Shaping a minibinder for ScpB

The target is ScpB from Candidatus Buchananbacteria, a subunit of the SMC-Scp complex that organizes bacterial chromosomes. Its binding site is a largely helical surface with a nonpolar middle and charged edges. The binder has 64 residues and meets it with two helices.

Target sequence: MPSLRSKIESLLLVSNQPLTVEKLATLTKAEAKGVDAAIRELMADYNQADRGIAVQKSGTKVQMVTSPDNARLVKDFIKAETTGELTRAAVETLTIIAYRGPITRAALEQIRGVNCTIILRNLLIRGLVESADDKKKMQVTYSVTLDFLKYLGLREQSELPDYEKLNSNERFEQLMNQPAPPATAQS

Starting binder: MKKKELKEILLEYLSALYSAMEKPFKKGEDSSDEGEKAFKKIMKKSFKEYIELIIEELEEEEEE

This is the structural model for those sequences.
Amino acid sequence: MPSLRSKIESLLLVSNQPLTVEKLATLTKAEAKGVDAAIRELMADYNQADRGIAVQKSGTKVQMVTSPDNARLVKDFIKAETTGELTRAAVETLTIIAYRGPITRAALEQIRGVNCTIILRNLLIRGLVESADDKKKMQVTYSVTLDFLKYLGLREQSELPDYEKLNSNERFEQLMNQPAPPATAQS
Amino acid sequence: MKKKELKEILLEYLSALYSAMEKPFKKGEDSSDEGEKAFKKIMKKSFKEYIELIIEELEEEEEE
């Protein structure tokens, strides 16, 4: 039987953003006090010298991060992946987000027919896209950043060329409502 | 197929977005640094290449 600590460790590893103690409690069906105790144990285990991974807590938000001692190594790795031309997949995804954001990863994957986790991470790191926690929908949504719009000489998303026409495209809505293909493909 | 419909919609979206990238800096242009200009050039190249690829793919599909 996996312990509460083990469950939380797994959730922190796969999450794209910090998780609150309350969210972790809900996901693991445990009490907040137990979640807090498990987080402290994870922090004690990970936040040691000569470890590549740490558990960070800020207020009620918790996330797994790379060690600060490896910051340059990680920065160089990410820079090598984010300073070149955008891949076709990244261009496609960015364009969809530009006109259809705020949009969920599930909707993006339904439209594109492939897993979008790596592509979204690349767009986030490049500063072209940002995520927001939509508490009303209980989902994370993605939108283009102000920096992206600034590069186009625009102040807001609605100033994109043909925004009203393209944001309400009926053909696109039909694609969004189709069943998702199997999500086993990577990249 | 659904891939063809997606390509047609994407071409419309890409072309519109690319047109915004083609516009020169306007009145009130700030002190754009070399990093911003280089980034915009990379974006334009990436979008142009994909637009050209989609057009070629759609033209091949229409002839069948």

The structures and binding effects described here, however plausible, are computed and not measured. Each mutant is made from the running best and compared with it.

Q: What happens when the binder's tyrosine 13, in the first helix, is changed to methionine?

A: The mutant is predicted to bind better and becomes the running best. Methionine keeps the tyrosine's contacts with the target's Thr95, Tyr99, Leu166 and Phe172, but gives up Arg100 and a hydrogen bond to the Leu166 backbone. Binder Leu6 also reaches Phe172. A flexible, nonpolar chain may fit here more comfortably than a ring with a hydroxyl.

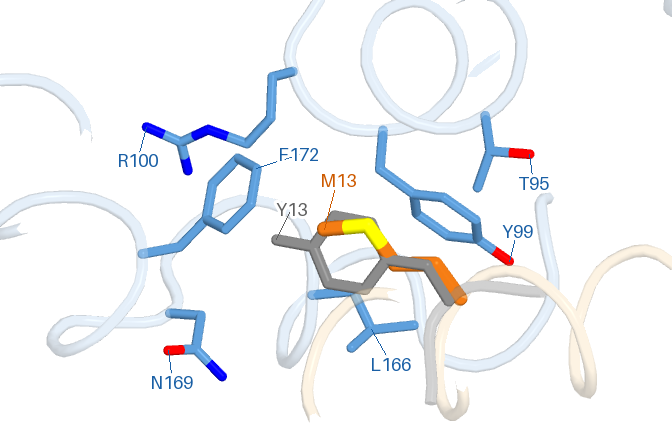
Tyrosine 13 to methionine near the target's Thr95, Tyr99, Leu166 and Phe172, with the old side chain gray, the new one orange and target residues blue. Here and below, any dashes link polar atoms that lie close in one sampled model; some don't hold up in repeat predictions, and the text doesn't count them.

Q: What about leucine 10 to asparagine, a turn earlier?

A: Predicted affinity is lower. Leucine rests against the target's Glu92 and Ile96, whereas asparagine only grazes Glu92 and Phe172. A polar amide is probably a poor cover for the nonpolar Ile96.

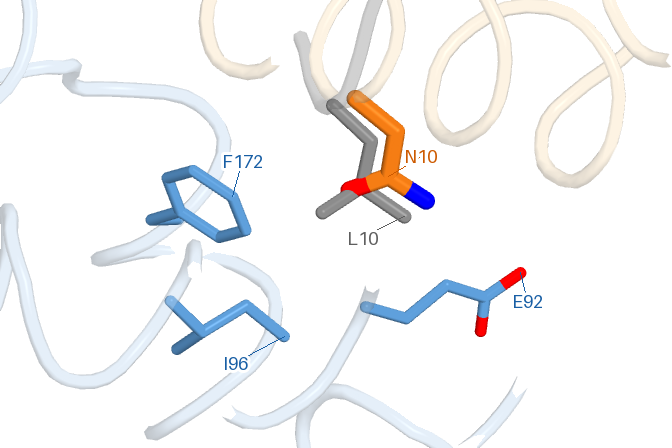
Leucine 10 to asparagine, with the target's Glu92, Ile96 and Phe172.

Q: How does lysine 2 to arginine, in the binder's opening loop, fare?

A: Predicted binding is about the same. Arginine retains the hydrogen bond to the target's Gln178 and adds one to the Leu175 backbone. Such bonds at the fringe may be worth little because water competes for them. Lys2 stays.

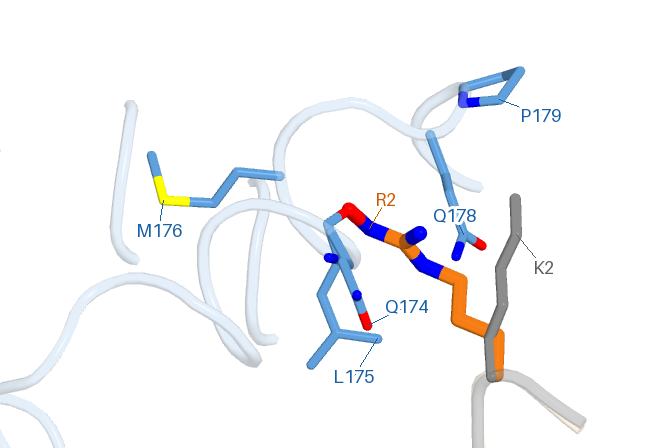
Lysine 2 to arginine beside the target's Leu175 and Gln178.

Q: What follows from isoleucine 9 to leucine, in the first helix?

A: The swap is computed to be neutral and is not kept. Leucine still meets the target's Phe172 but leaves Arg171, and binder Leu6 slips off Phe172. Either nonpolar shape seems adequate.

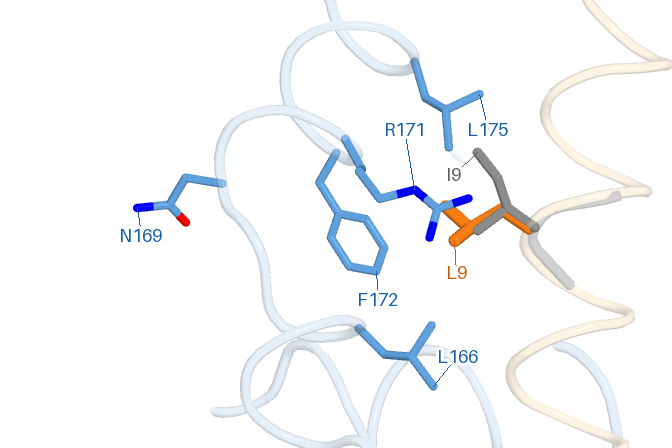
Isoleucine 9 to leucine near the target's Arg171 and Phe172.

Q: And leucine 17 to glutamate, further along that helix?

A: This mutant is expected to be a far weaker binder. Leucine lies against the target's Thr95 and Tyr99. With glutamate, the binder cannot be placed reliably, so its new contacts are unknown. The cost of burying a charge is a likely explanation.

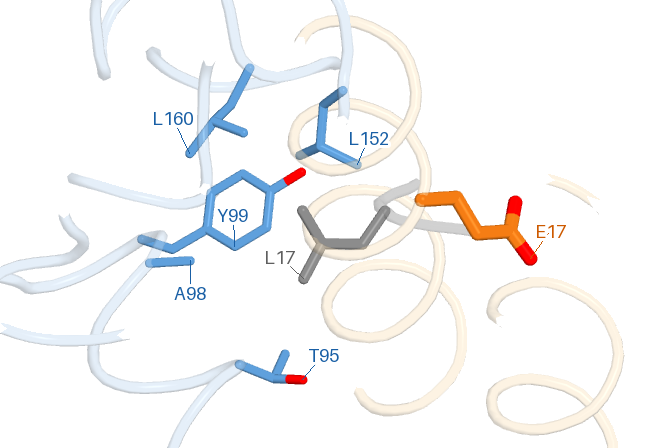
Leucine 17 to glutamate, laid onto the earlier design's pose, with the target's Thr95, Ala98 and Tyr99.

Q: What does methionine 43 to glutamate do in the second helix?

A: It is predicted to weaken binding greatly. Methionine touches the target's Leu86 and Phe148, while glutamate just brushes Tyr151. The binder shifts, gaining contacts through its Ile54 but losing the salt bridge from its Glu36 to the target's Lys150. This oily patch apparently offers nothing to replace the water around a carboxylate.

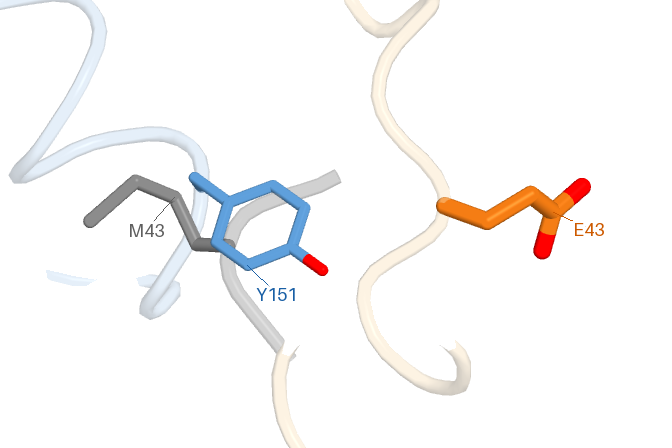
Methionine 43 to glutamate beside the target's Tyr151, with the old binder laid onto the new pose.

Q: What is the effect of lysine 40 to arginine, a turn earlier?

A: Predicted affinity hardly moves, and Lys40 remains. Lysine scarcely reaches the target's Tyr151, whereas arginine leans on it and hydrogen-bonds to its backbone. Losses elsewhere, including binder Met43's contact with target Leu86, may offset this.

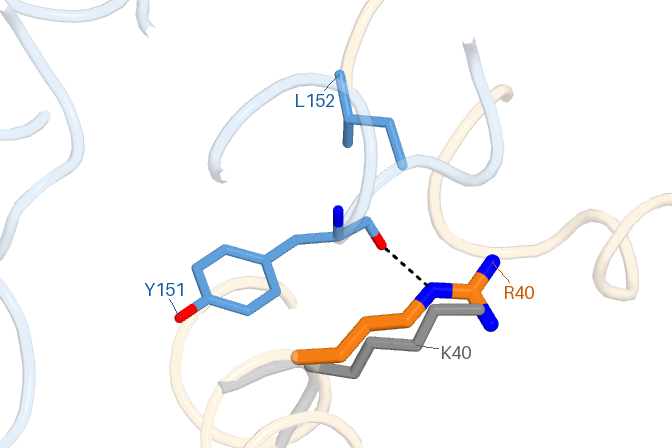
Lysine 40 to arginine, with the target's Tyr151 and Leu152.

Q: Suppose methionine 13 goes to leucine and phenylalanine 39 to threonine, one in each helix?

A: The pair is computed to be unfavorable. Leu13 lacks methionine's contact with the target's Phe172, and the small Thr39 keeps Tyr151 but loses Leu128. Binder Met43 now touches both Leu128 and Tyr151. Each swap gives up some nonpolar contact, so either or both could be responsible.

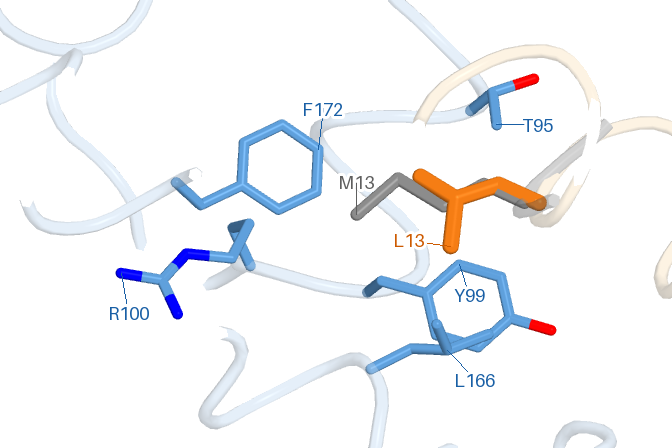
Methionine 13 to leucine among the target's Thr95, Tyr99, Leu166 and Phe172.

Q: How about methionine 13 to phenylalanine with phenylalanine 47 to tyrosine?

A: The mutant is predicted to bind about equally well, and neither swap is kept. Phe13 extends methionine's contacts to the target's Arg171 and Leu175. In the second helix, Tyr47 hydrogen-bonds to the target's Thr95 and Val91 backbone but leaves Leu94. The swaps may each be neutral or may cancel.

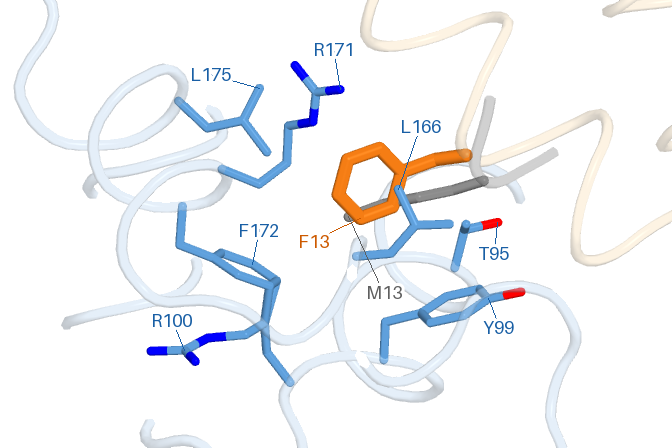
Methionine 13 to phenylalanine, with the target's Tyr99, Arg171, Phe172 and Leu175.

Q: What comes of alanine 16 to leucine, in the first helix?

A: The swap is predicted to strengthen binding and joins Met13 in the running best. Alanine touches only Pro161 of a target loop, while leucine spans Pro161 and Asp162, probably covering more surface. Binder Lys40 also gains a hydrogen bond to the target's Tyr151 backbone, though binder Ala20 leaves Pro161.

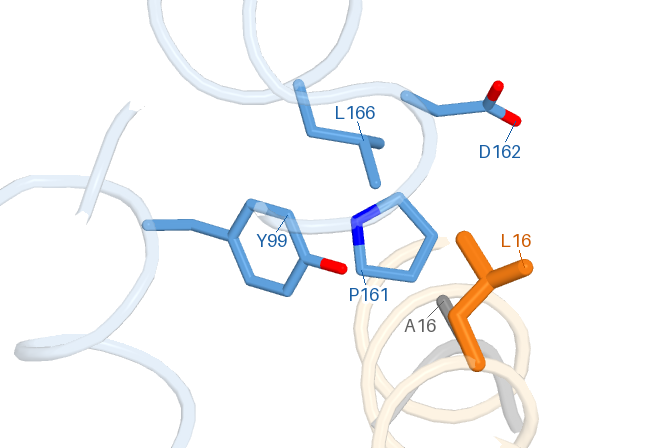
Alanine 16 to leucine beside the target's Pro161 and Asp162.

Q: How does methionine 43 to leucine compare?

A: Predicted affinity is essentially unchanged, so Met43 stays. Leucine keeps the target's Phe148 and Tyr151 and trades Leu128 for Leu86. Set beside the glutamate mutant, this suggests that nonpolar character matters more here than exact shape.

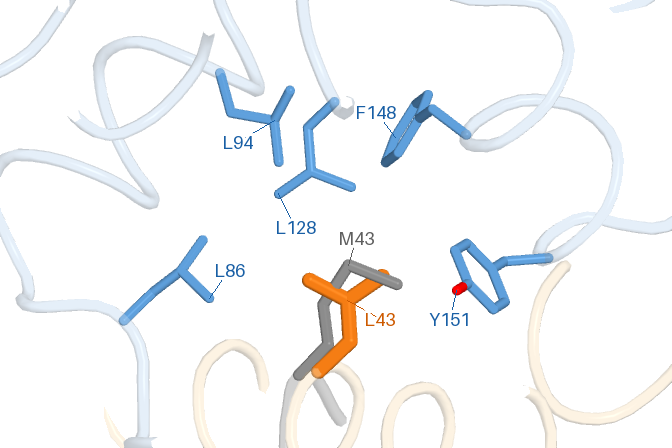
Methionine 43 to leucine among the target's Leu86, Leu128, Phe148 and Tyr151.

Q: What if methionine 43 to leucine is combined with serine 46 to lysine?

A: The combination is computed to be neutral and is not adopted. Leu43 holds the target's Phe148 and Tyr151 but not Leu128. Lys46 exchanges serine's hydrogen bond to the target's Leu86 backbone for a salt bridge with Glu85. Binder Lys45 loses its own bridge to Glu85, so one lysine seems simply to replace the other.

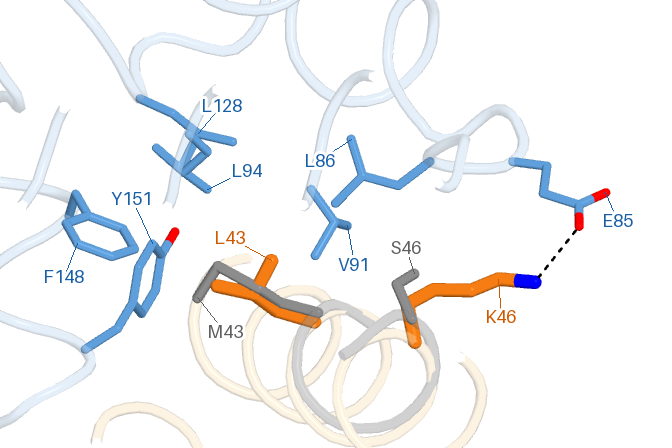
Methionine 43 to leucine and serine 46 to lysine, with the target's Glu85, Leu86, Phe148 and Tyr151.

Q: And leucine 14 to alanine, in the first helix, together with methionine 43 to leucine?

A: This mutant is expected to be a stronger binder, and both swaps enter the running best. Ala14 almost gives up leucine's contact with the target's Thr95. Leu43 adds the target's Leu86 to methionine's partners, and binder Glu57 forms a salt bridge with target Arg88. Since Leu43 alone made little predicted difference, the gain probably depends on Ala14, whose smaller size may let the helices settle more snugly.

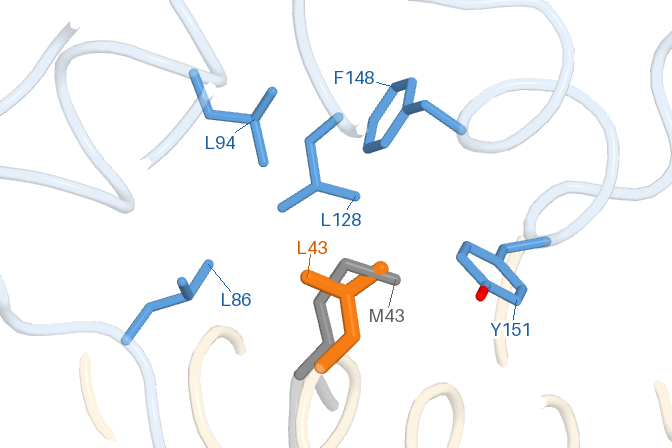
Methionine 43 to leucine, with the target's Leu86, Leu94, Leu128, Phe148 and Tyr151.

Q: What does glutamate 36 to valine, in the second helix, bring?

A: Binding is predicted to stay about level, and Glu36 is retained. A salt bridge with the target's Lys150 gives way to nonpolar contact with Tyr151, while binder Phe39 leaves target Arg126. The two kinds of contact appear to be worth about the same here.

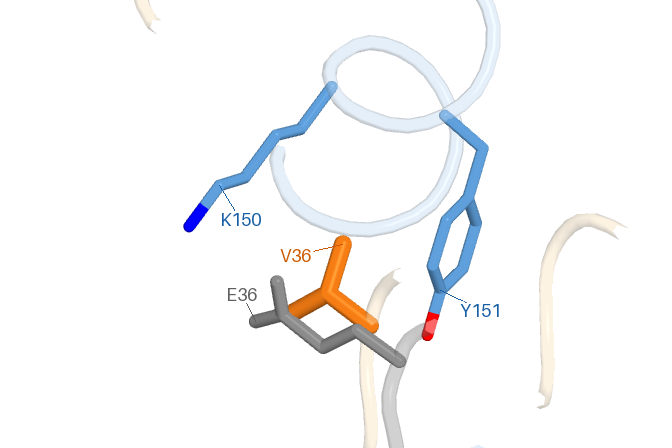
Glutamate 36 to valine near the target's Lys150 and Tyr151.

Q: What happens with methionine 13 to tyrosine plus alanine 14 to isoleucine?

A: Predicted affinity is much lower, and both swaps are dropped. Tyr13 loses the target's Thr95 and hydrogen-bonds to Asn169, while Ile14 reaches Val91 and presses on Thr95, which alanine only skimmed. These contacts do not explain so large a fall. Crowding is plausible, since both positions did better earlier with less bulky residues, but their shares cannot be separated.

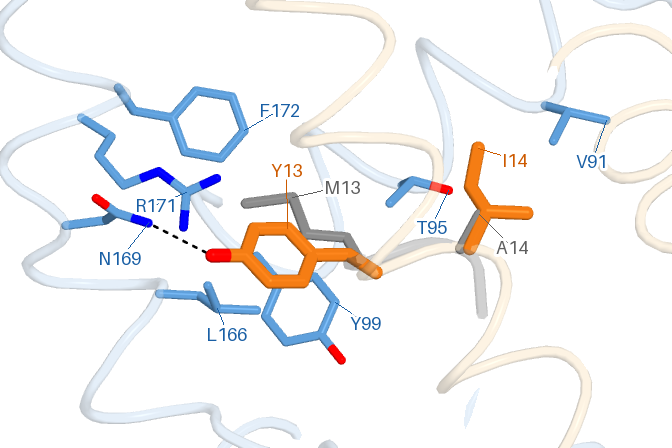
Methionine 13 to tyrosine and alanine 14 to isoleucine, with the target's Val91, Thr95, Tyr99 and Asn169.

The best design overall carries tyrosine 13 to methionine, leucine 14 to alanine, alanine 16 to leucine and methionine 43 to leucine. It is predicted to bind far better than the start, and its interface is modelled with confidence.

Final binder: MKKKELKEILLEMASLLYSAMEKPFKKGEDSSDEGEKAFKKILKKSFKEYIELIIEELEEEEEE

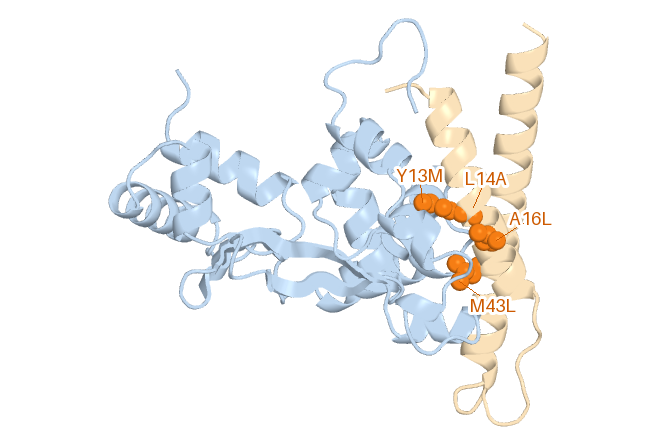
The whole final complex, with the target pale blue, the binder pale orange and side chains that differ from the start as orange spheres.

For this target, the predictions favor a nonpolar core spread across both binder helices. The first needs leucine at 10 against the target's Ile96, and at 17 against Thr95 and Tyr99. It does well with methionine at 13 reaching target Phe172, leucine at 16 over target Pro161, and probably a small residue at 14. The second takes leucine or methionine at 43 against target Phe148, flanked by Phe39 and Phe47, whose individual worth is untested.

Exchanging salt bridges or adding hydrogen bonds at the edges brings little predicted gain. The predictions argue against a negative charge at binder position 17 or 43, a polar amide at 10, and tyrosine at 13, especially beside a bulky residue at 14.